# Side-chain swaps in a minibinder for a DUF2529 protein

The target was a DUF2529 domain-containing protein from Bacillaceae.

Target sequence: MLKSYTTQLQHVFTTIRNEEETIADGARLLAQALVGNGNIYVCAGKPFASLAETIVHNQDTPGRIHFIPWYKKEQATAADRLLVLTDGSETEEDTSQLQQLLEAYIPLVFLGPAHPRLTFVEGMEDPIVITTPSSPIVPDYDGDRRGYPTEIAIIYAYQAIIFEILDMID

Starting binder: SERILRLLIFPLRRQAAELLEELREARRSGDPPKAEELLSAIVEVNRAARRAIRELNRDDDRERRRRRR

A model of the two together, with the target as the first chain:
């Protein structure tokens, strides 16, 4: 099982590397906070809140990248950028908070298997979306779905984002 | 369509690559205001490229804008 998972996980990583231009676009947008006077906030709803809190402690993470538990407009300013870990399962309330951030022209980058749908006013930018694989990748045993790459794929894409940010600020 | 992609998007991506070279030089020479200006320019060029791709896709196949509240 682990050997198969390891082999298939390399295809997951290749899929993410094939999105390198989107990852670079997102990282460059986020890096504006650090080159300026803002912060990058990493936030997530319920499925990824603990993951979001953990990954900001990656030793390659530069200063001024912080975890926040919620998508709160009053915590972010126009100098800030948000990286939102998501599978698209946000509540209506959480989605409304993200919508308010867009309407305040605070840039968002989505990272994960899916993202919530937001309504855009003409002239606003769509959020940059970095999509990661989440379907199970190990052959089924007794009808069970196994070998979910979800968290590993997000961590790998986060590392790719950090490398691109370091290119902008170092 | 495909001609619009080649006429608008490829030059924009090339421009972003050139600005990135200038950004690296500004950082090596210790010029933070220049580096900030160049990063902002890269972000704007990438935004223009994303808009052009989105508009090309709309023209090709009647795809609706995703607007949901």

All structures and binding outcomes here were computed by a prediction model, and none was measured in an assay.

## The binder's first helix and its tail

One would have expected the R24E variant to bind the target more weakly than the starting design, which was the first baseline. The swap reversed a charge on the binder's first helix. The model could not place either version reliably on the target, so there were no contacts to explain the drop. R24 stayed.

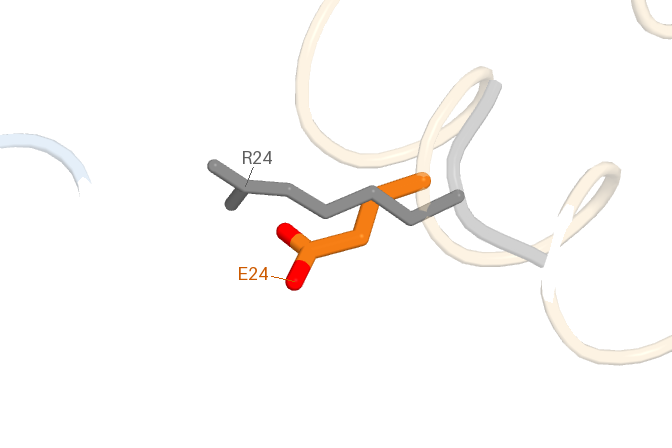
R24E, with the old binder laid onto the new pose, the old side chain gray and the new one orange; target residues would be blue, but none is close enough to draw. The close-ups each come from a single predicted structure, whose polar contacts are dashed; the text goes by what most predictions agree on, which may be fewer bonds.

The R68T variant was predicted to be about as good a binder as the baseline. It replaced a long, positive side chain with a small, neutral one in the loop at the binder's C-terminal end. T68 made no lasting contact with the target, which fit the lack of effect, and the swap was dropped.

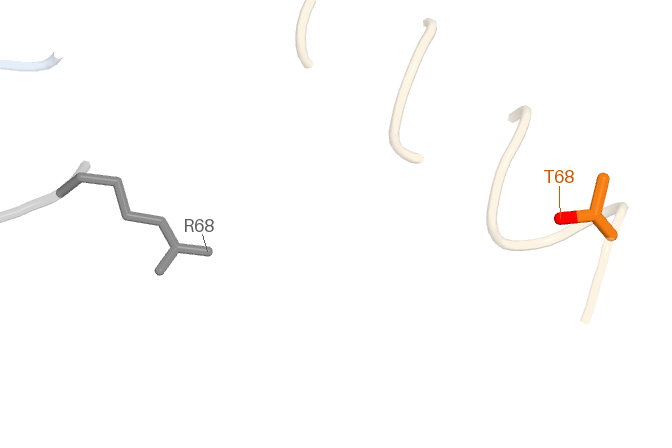
R68T, with the old binder laid onto the new pose and no target residue near enough to draw.

The R27M variant, modelled with the target, was seemingly a far stronger binder. Where the baseline had no dependable placement, this variant settled against the target, with M27 on the first helix resting on target I169. Methionine is flexible like arginine but has no charged tip, so it probably made a better partner for a greasy isoleucine. This variant became the baseline.

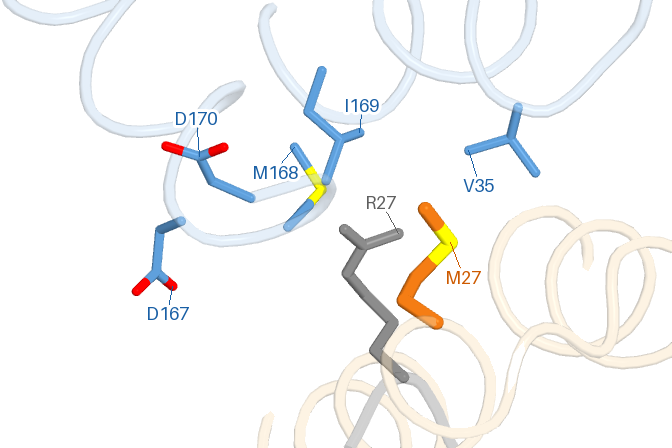
R27M, drawn with target V35, D167, M168, I169 and D170.

Predicted affinity after R24K plus R67N stayed about level with the baseline. Binder R24 had formed a salt bridge with target D167, and K24 kept that bridge while also packing against the aspartate. Either positive side chain apparently served there. Position 67, at the far end of the second helix, had no stable contact as arginine or asparagine. Neither swap was kept.

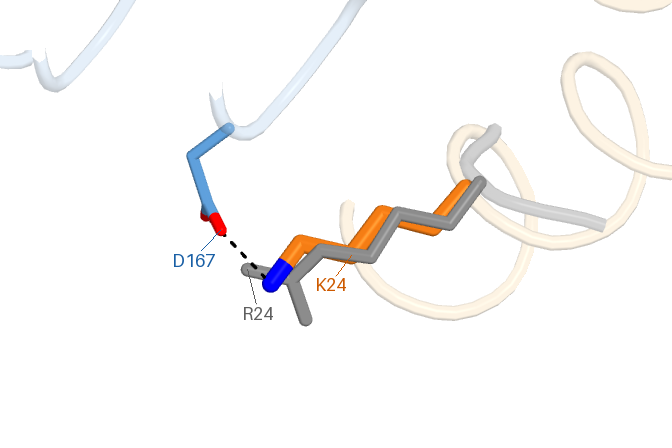
R24K next to target D167.

## The two helices and the target's charged surface

One would have expected the variant with N46I and R51K to bind far more weakly than the baseline. Both positions lay on the binder's second helix, where N46 had packed and hydrogen-bonded against target D25 and R51 had formed a salt bridge with target E125. Isoleucine cannot make that hydrogen bond, and lysine keeps the charge with a shorter reach. The variant had no reliable pose, and this comparison could not divide the blame between the swaps.

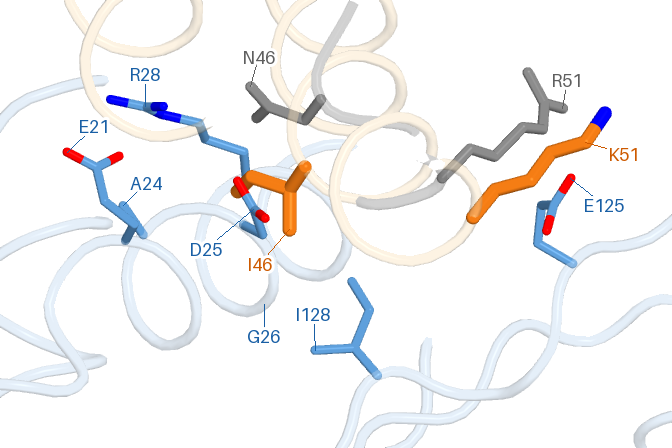
N46I and R51K laid onto the earlier design's pose, with target residues including D25, R28 and E125.

The variant combining R24L, E36S, R47Q and R51K was a far weaker predicted binder. In the baseline, binder R24 paired with target D167 and E36 lay against target V35 and G36, while R47 packed on target E125 and R51 paired with it. The swaps removed positive charge near the acidic residues and shortened the side chain at 36. Any of this could have cost the variant its defined placement, and all four were discarded.

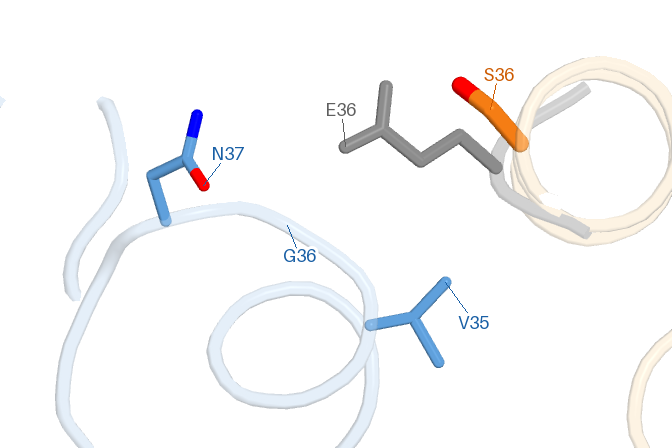
E36S laid onto the earlier design's pose, near target V35, G36 and N37.

N46I by itself, modelled in the complex, seemingly gave a far weaker binder. The model again found no convincing pose, so this swap was enough to upset the baseline without R51K. A reasonable inference was that this version of the interface relied on the hydrogen bond from binder N46 to target D25, or could not seat a branched, nonpolar side chain in its place. N46 stayed for the time being.

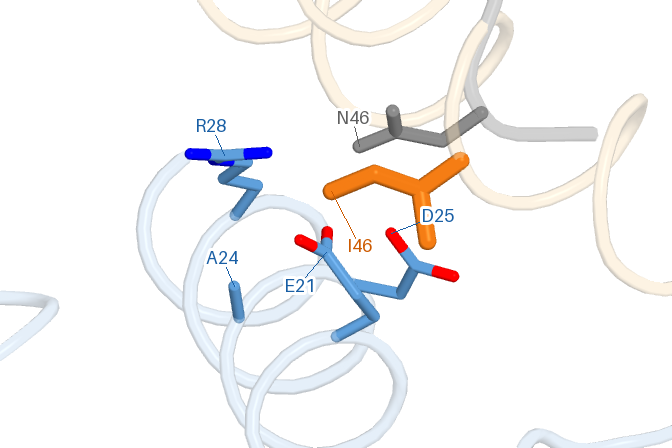
N46I laid onto the earlier design's pose, with target E21, A24, D25 and R28.

Computed affinity following E25R was essentially maintained. This was a full charge reversal on the first helix, right beside the binder's interface residue R24, yet neither E25 nor R25 held a contact with the target. Neighbors in a helix point roughly a hundred degrees apart, so one can face the target while the next misses it. The baseline was unchanged.

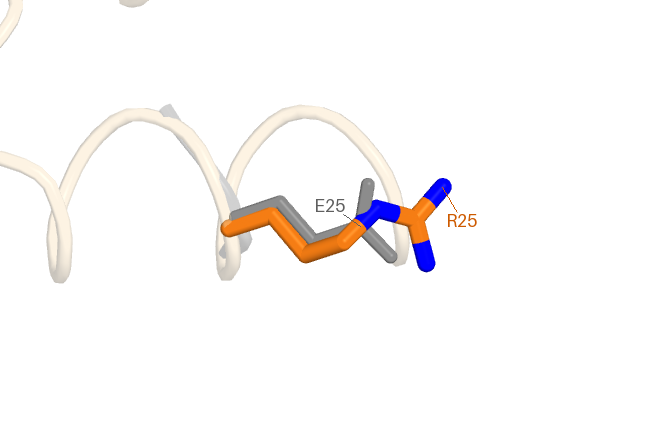
E25R, with no target residue within drawing range.

One would have expected I42D together with R51Y to weaken binding greatly. Binder I42, on the second helix, had packed against target R28. An aspartate might look like a good partner for arginine, but it offers little nonpolar surface and is a poor helix former. Tyrosine at 51, meanwhile, could not replace the salt bridge to target E125. The variant could not be placed with confidence, either swap could have been responsible, and both were dropped.

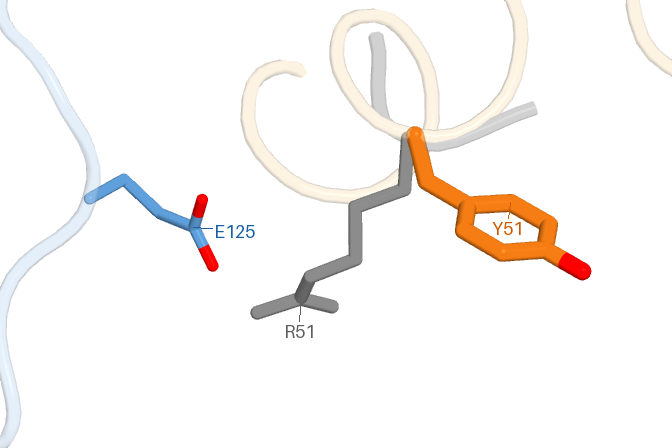
R51Y laid onto the earlier design's pose beside target E125.

The variant with M27L and N46I was predicted to be a far weaker binder than the baseline. It had no settled pose in which to see whether binder L27 could take over methionine's contact with target I169, and it lacked the asparagine that hydrogen-bonded to target D25. Since N46I alone had already caused a large drop, this said little about leucine at 27. M27 and N46 both stayed.

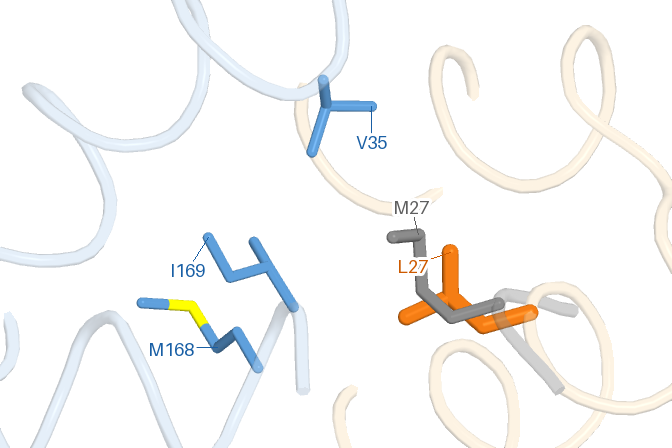
M27L laid onto the earlier design's pose, with target V35, M168 and I169.

## Around target R28 and M168

The variant carrying L20E, L23F, S40A and N46I, modelled with the target, was seemingly a stronger binder. On the first helix, binder L20 had packed on target M168, whereas E20 formed a salt bridge with target R28. Binder L23 had also rested on M168, and the larger F23 kept that contact while reaching target V35. On the second helix, position 40 only grazed target Q32 as either serine or alanine. Binder I46 gave up the hydrogen bond but packed against target D25 and R28.

Other contacts shifted too. Binder L39 gained packing on target M168, and binder R24 gained a hydrogen bond to the backbone of target D167, though it also came close to the like-charged target R28. Binder E36 lost its packing on target V35, and binder I42 lost its packing on target R28.

So the same N46I that was so costly alone was accommodated in this company. The new salt bridge and wider aromatic contact may have held the binder in an arrangement that suited isoleucine, but no single swap could be given the credit. All four went into the new baseline.

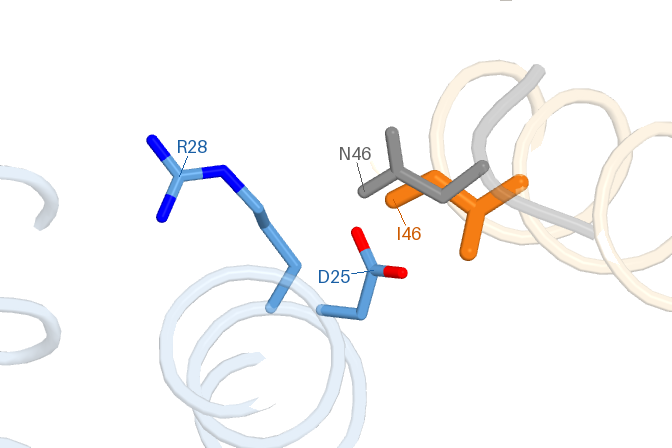
N46I against target D25 and R28.

Predicted affinity after E20Y fell sharply from that baseline. Binder E20 had paired with target R28, and with a bulky, neutral tyrosine there the model no longer found a trustworthy pose. Lost charge pairing, crowding or both could have explained it. The earlier baseline had managed with leucine at 20, so the need for glutamate may have been particular to the rearranged interface. E20 was retained.

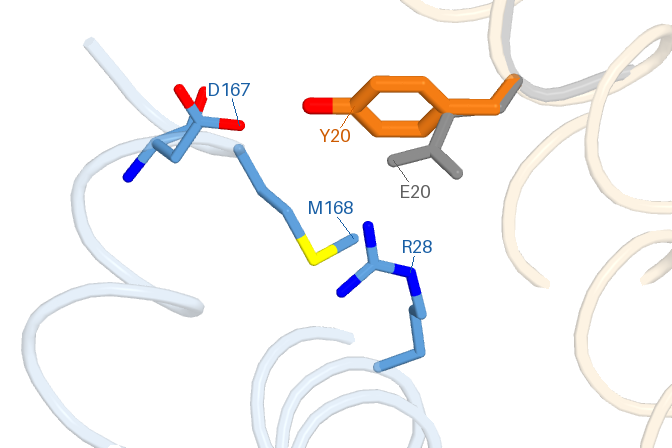
E20Y laid onto the earlier design's pose, with target R28, D167 and M168.

## The acidic patch and neighboring contacts

One would have expected the variant with R13E, F23T, R47N and R51K to bind far more weakly. Binder R13, on the first helix, had formed salt bridges with target E21 and D25, so glutamate put a negative charge where it would likely be repelled. Threonine at 23 was much smaller than the ring that had covered target V35 and M168. The other swaps altered the arginines at target E125. With no reliable pose and several plausible causes, none could be singled out, and the baseline stood.

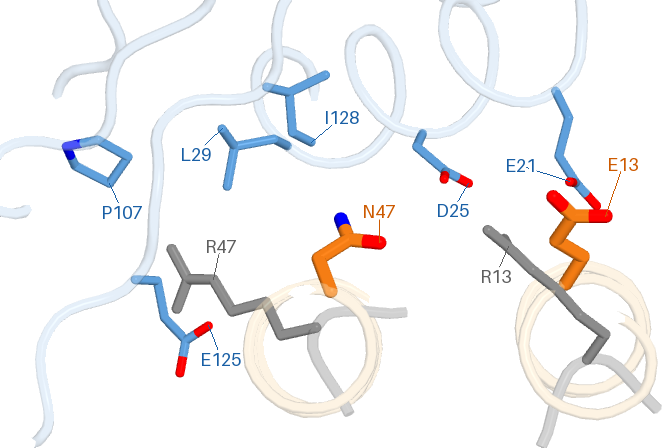
R13E and R47N laid onto the earlier design's pose, with target residues including E21, D25 and E125.

The variant with A40V and R51K was a far weaker binder in the prediction. Binder V40 only brushed target Q32, as alanine had, while K51 made no steady contact where arginine had paired with target E125. Binder R13 also stopped packing on target E21, and binder R24 was no longer close to target R28. The lost salt bridge was the most visible suspect, suggesting that lysine's charge was no substitute for arginine's reach. However, valine is less favorable than alanine in a helix, and R51K was never tried alone. Neither swap was kept.

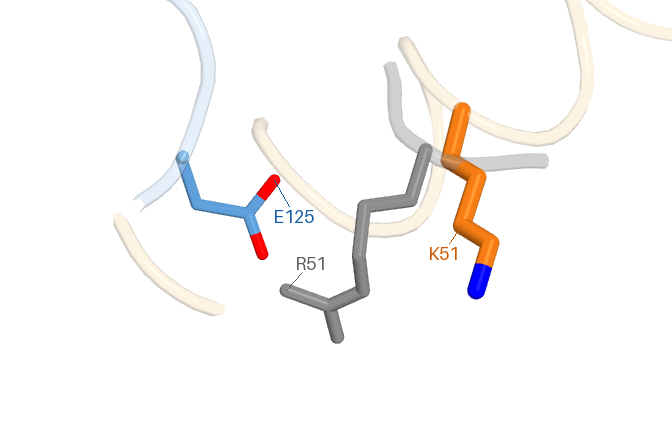
R51K shown with target E125.

The R50Q variant, modelled in the complex, was seemingly a weaker binder. On the second helix, binder R50 had done double duty, forming a salt bridge with target D25 and packing on target I128. Glutamine did neither and instead hydrogen-bonded to the backbone of target P127. That was apparently a poor trade for a side chain offering both a positive tip and a long aliphatic stem, so R50 stayed.

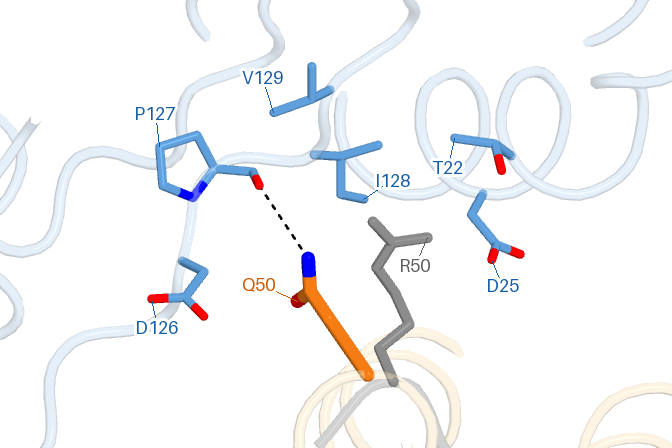
R50Q among target residues including D25, P127 and I128.

Computed affinity following A49R and D59A increased over the baseline. Neither position on the second helix had been in steady contact, and A59 still was not. Binder R49, however, packed on target E21 and formed salt bridges with target E21 and D25. It partly displaced binder R13, which lost its packing on E21 and its bridge to D25 but remained paired with E21. Binder E36 also lost contact with target G36.

The contacts pointed to R49 as the likelier contributor, although D59A removed a negative charge and added a good helix former, and the two were not separated. Both were carried forward.

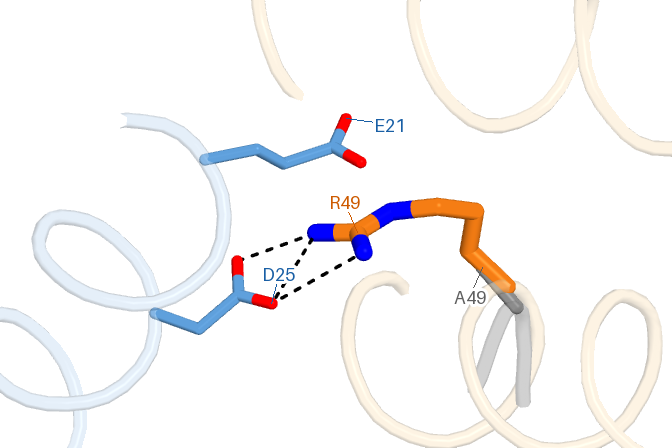
A49R beside target E21 and D25.

One would have expected the variant with F23W, R24K, A35I and R50L to bind far more weakly than the baseline. Tryptophan enlarged the ring that lay on target V35 and M168, and isoleucine added bulk where binder A35 had only skimmed target V35. Lysine replaced the arginine that engaged both the side chain and backbone of target D167, a swap tolerated in an earlier baseline. Leucine at 50 could not pair with target D25, echoing the loss seen with R50Q. The model gave no dependable pose to distinguish crowding from lost charge pairing, and the swaps were discarded.

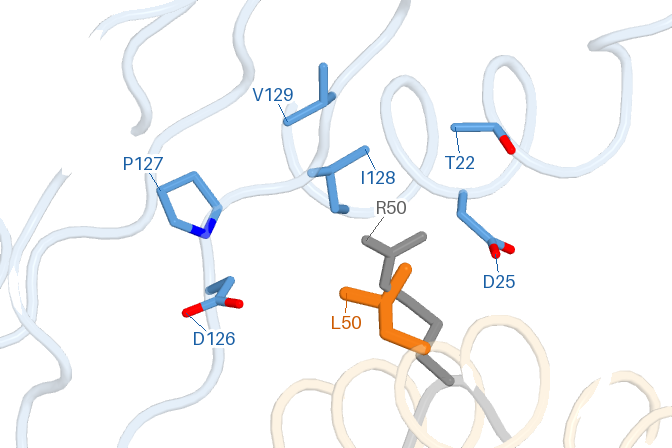
R50L laid onto the earlier design's pose, with target residues including D25, P127 and I128.

## The whole interface

The best design was the baseline carrying L20E, L23F, R27M, S40A, N46I, A49R and D59A. It had a confidently modelled interface and was predicted to bind far better than the start.

Final binder: SERILRLLIFPLRRQAAELEEEFREAMRSGDPPKAEELLAAIVEVIRARRRAIRELNRADDRERRRRRR

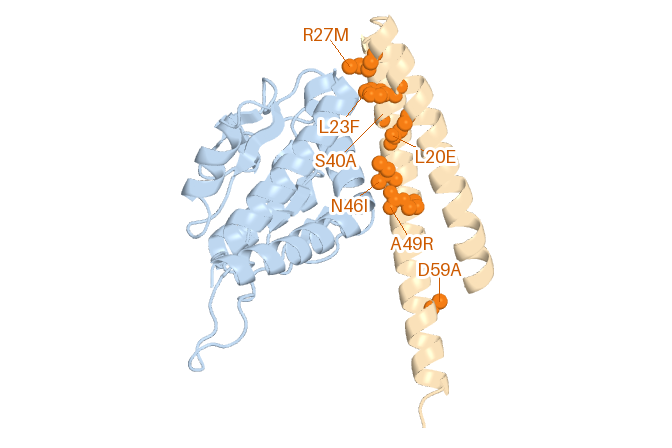
The final complex, with the target pale blue, the binder pale orange and the side chains that differ from the start as orange spheres.

The predictions favored nonpolar side chains over the target's V35, M168 and I169. Binder M27 on target I169 was the one gain traced to a single swap, and binder F23 covered target V35 and M168. Binder L39, V43 and I46 continued the packing along the target helix from D25 to V35, though isoleucine at 46 was favored only alongside the swaps at 20, 23 and 40.

Around that packing, the predictions favored complementary charges: glutamate at binder position 20 for target R28, and a positive side chain at 24 for target D167. Arginines at binder positions 13, 49 and 50 served the acidic E21 and D25 patch, with R50 also packing on target I128. Binder R47 paired with target E125 in the final model. R51 no longer showed a steady contact there, but every variant that replaced it, always with other swaps, had fared far worse.

The changes to avoid, on these predictions, were tyrosine at 20, loss of arginine at 50, isoleucine at 46 without its companion swaps, and stripping several positive charges from the target-facing side at once. Swaps at binder positions 25, 67 and 68, which made no steady contact, offered no predicted gain.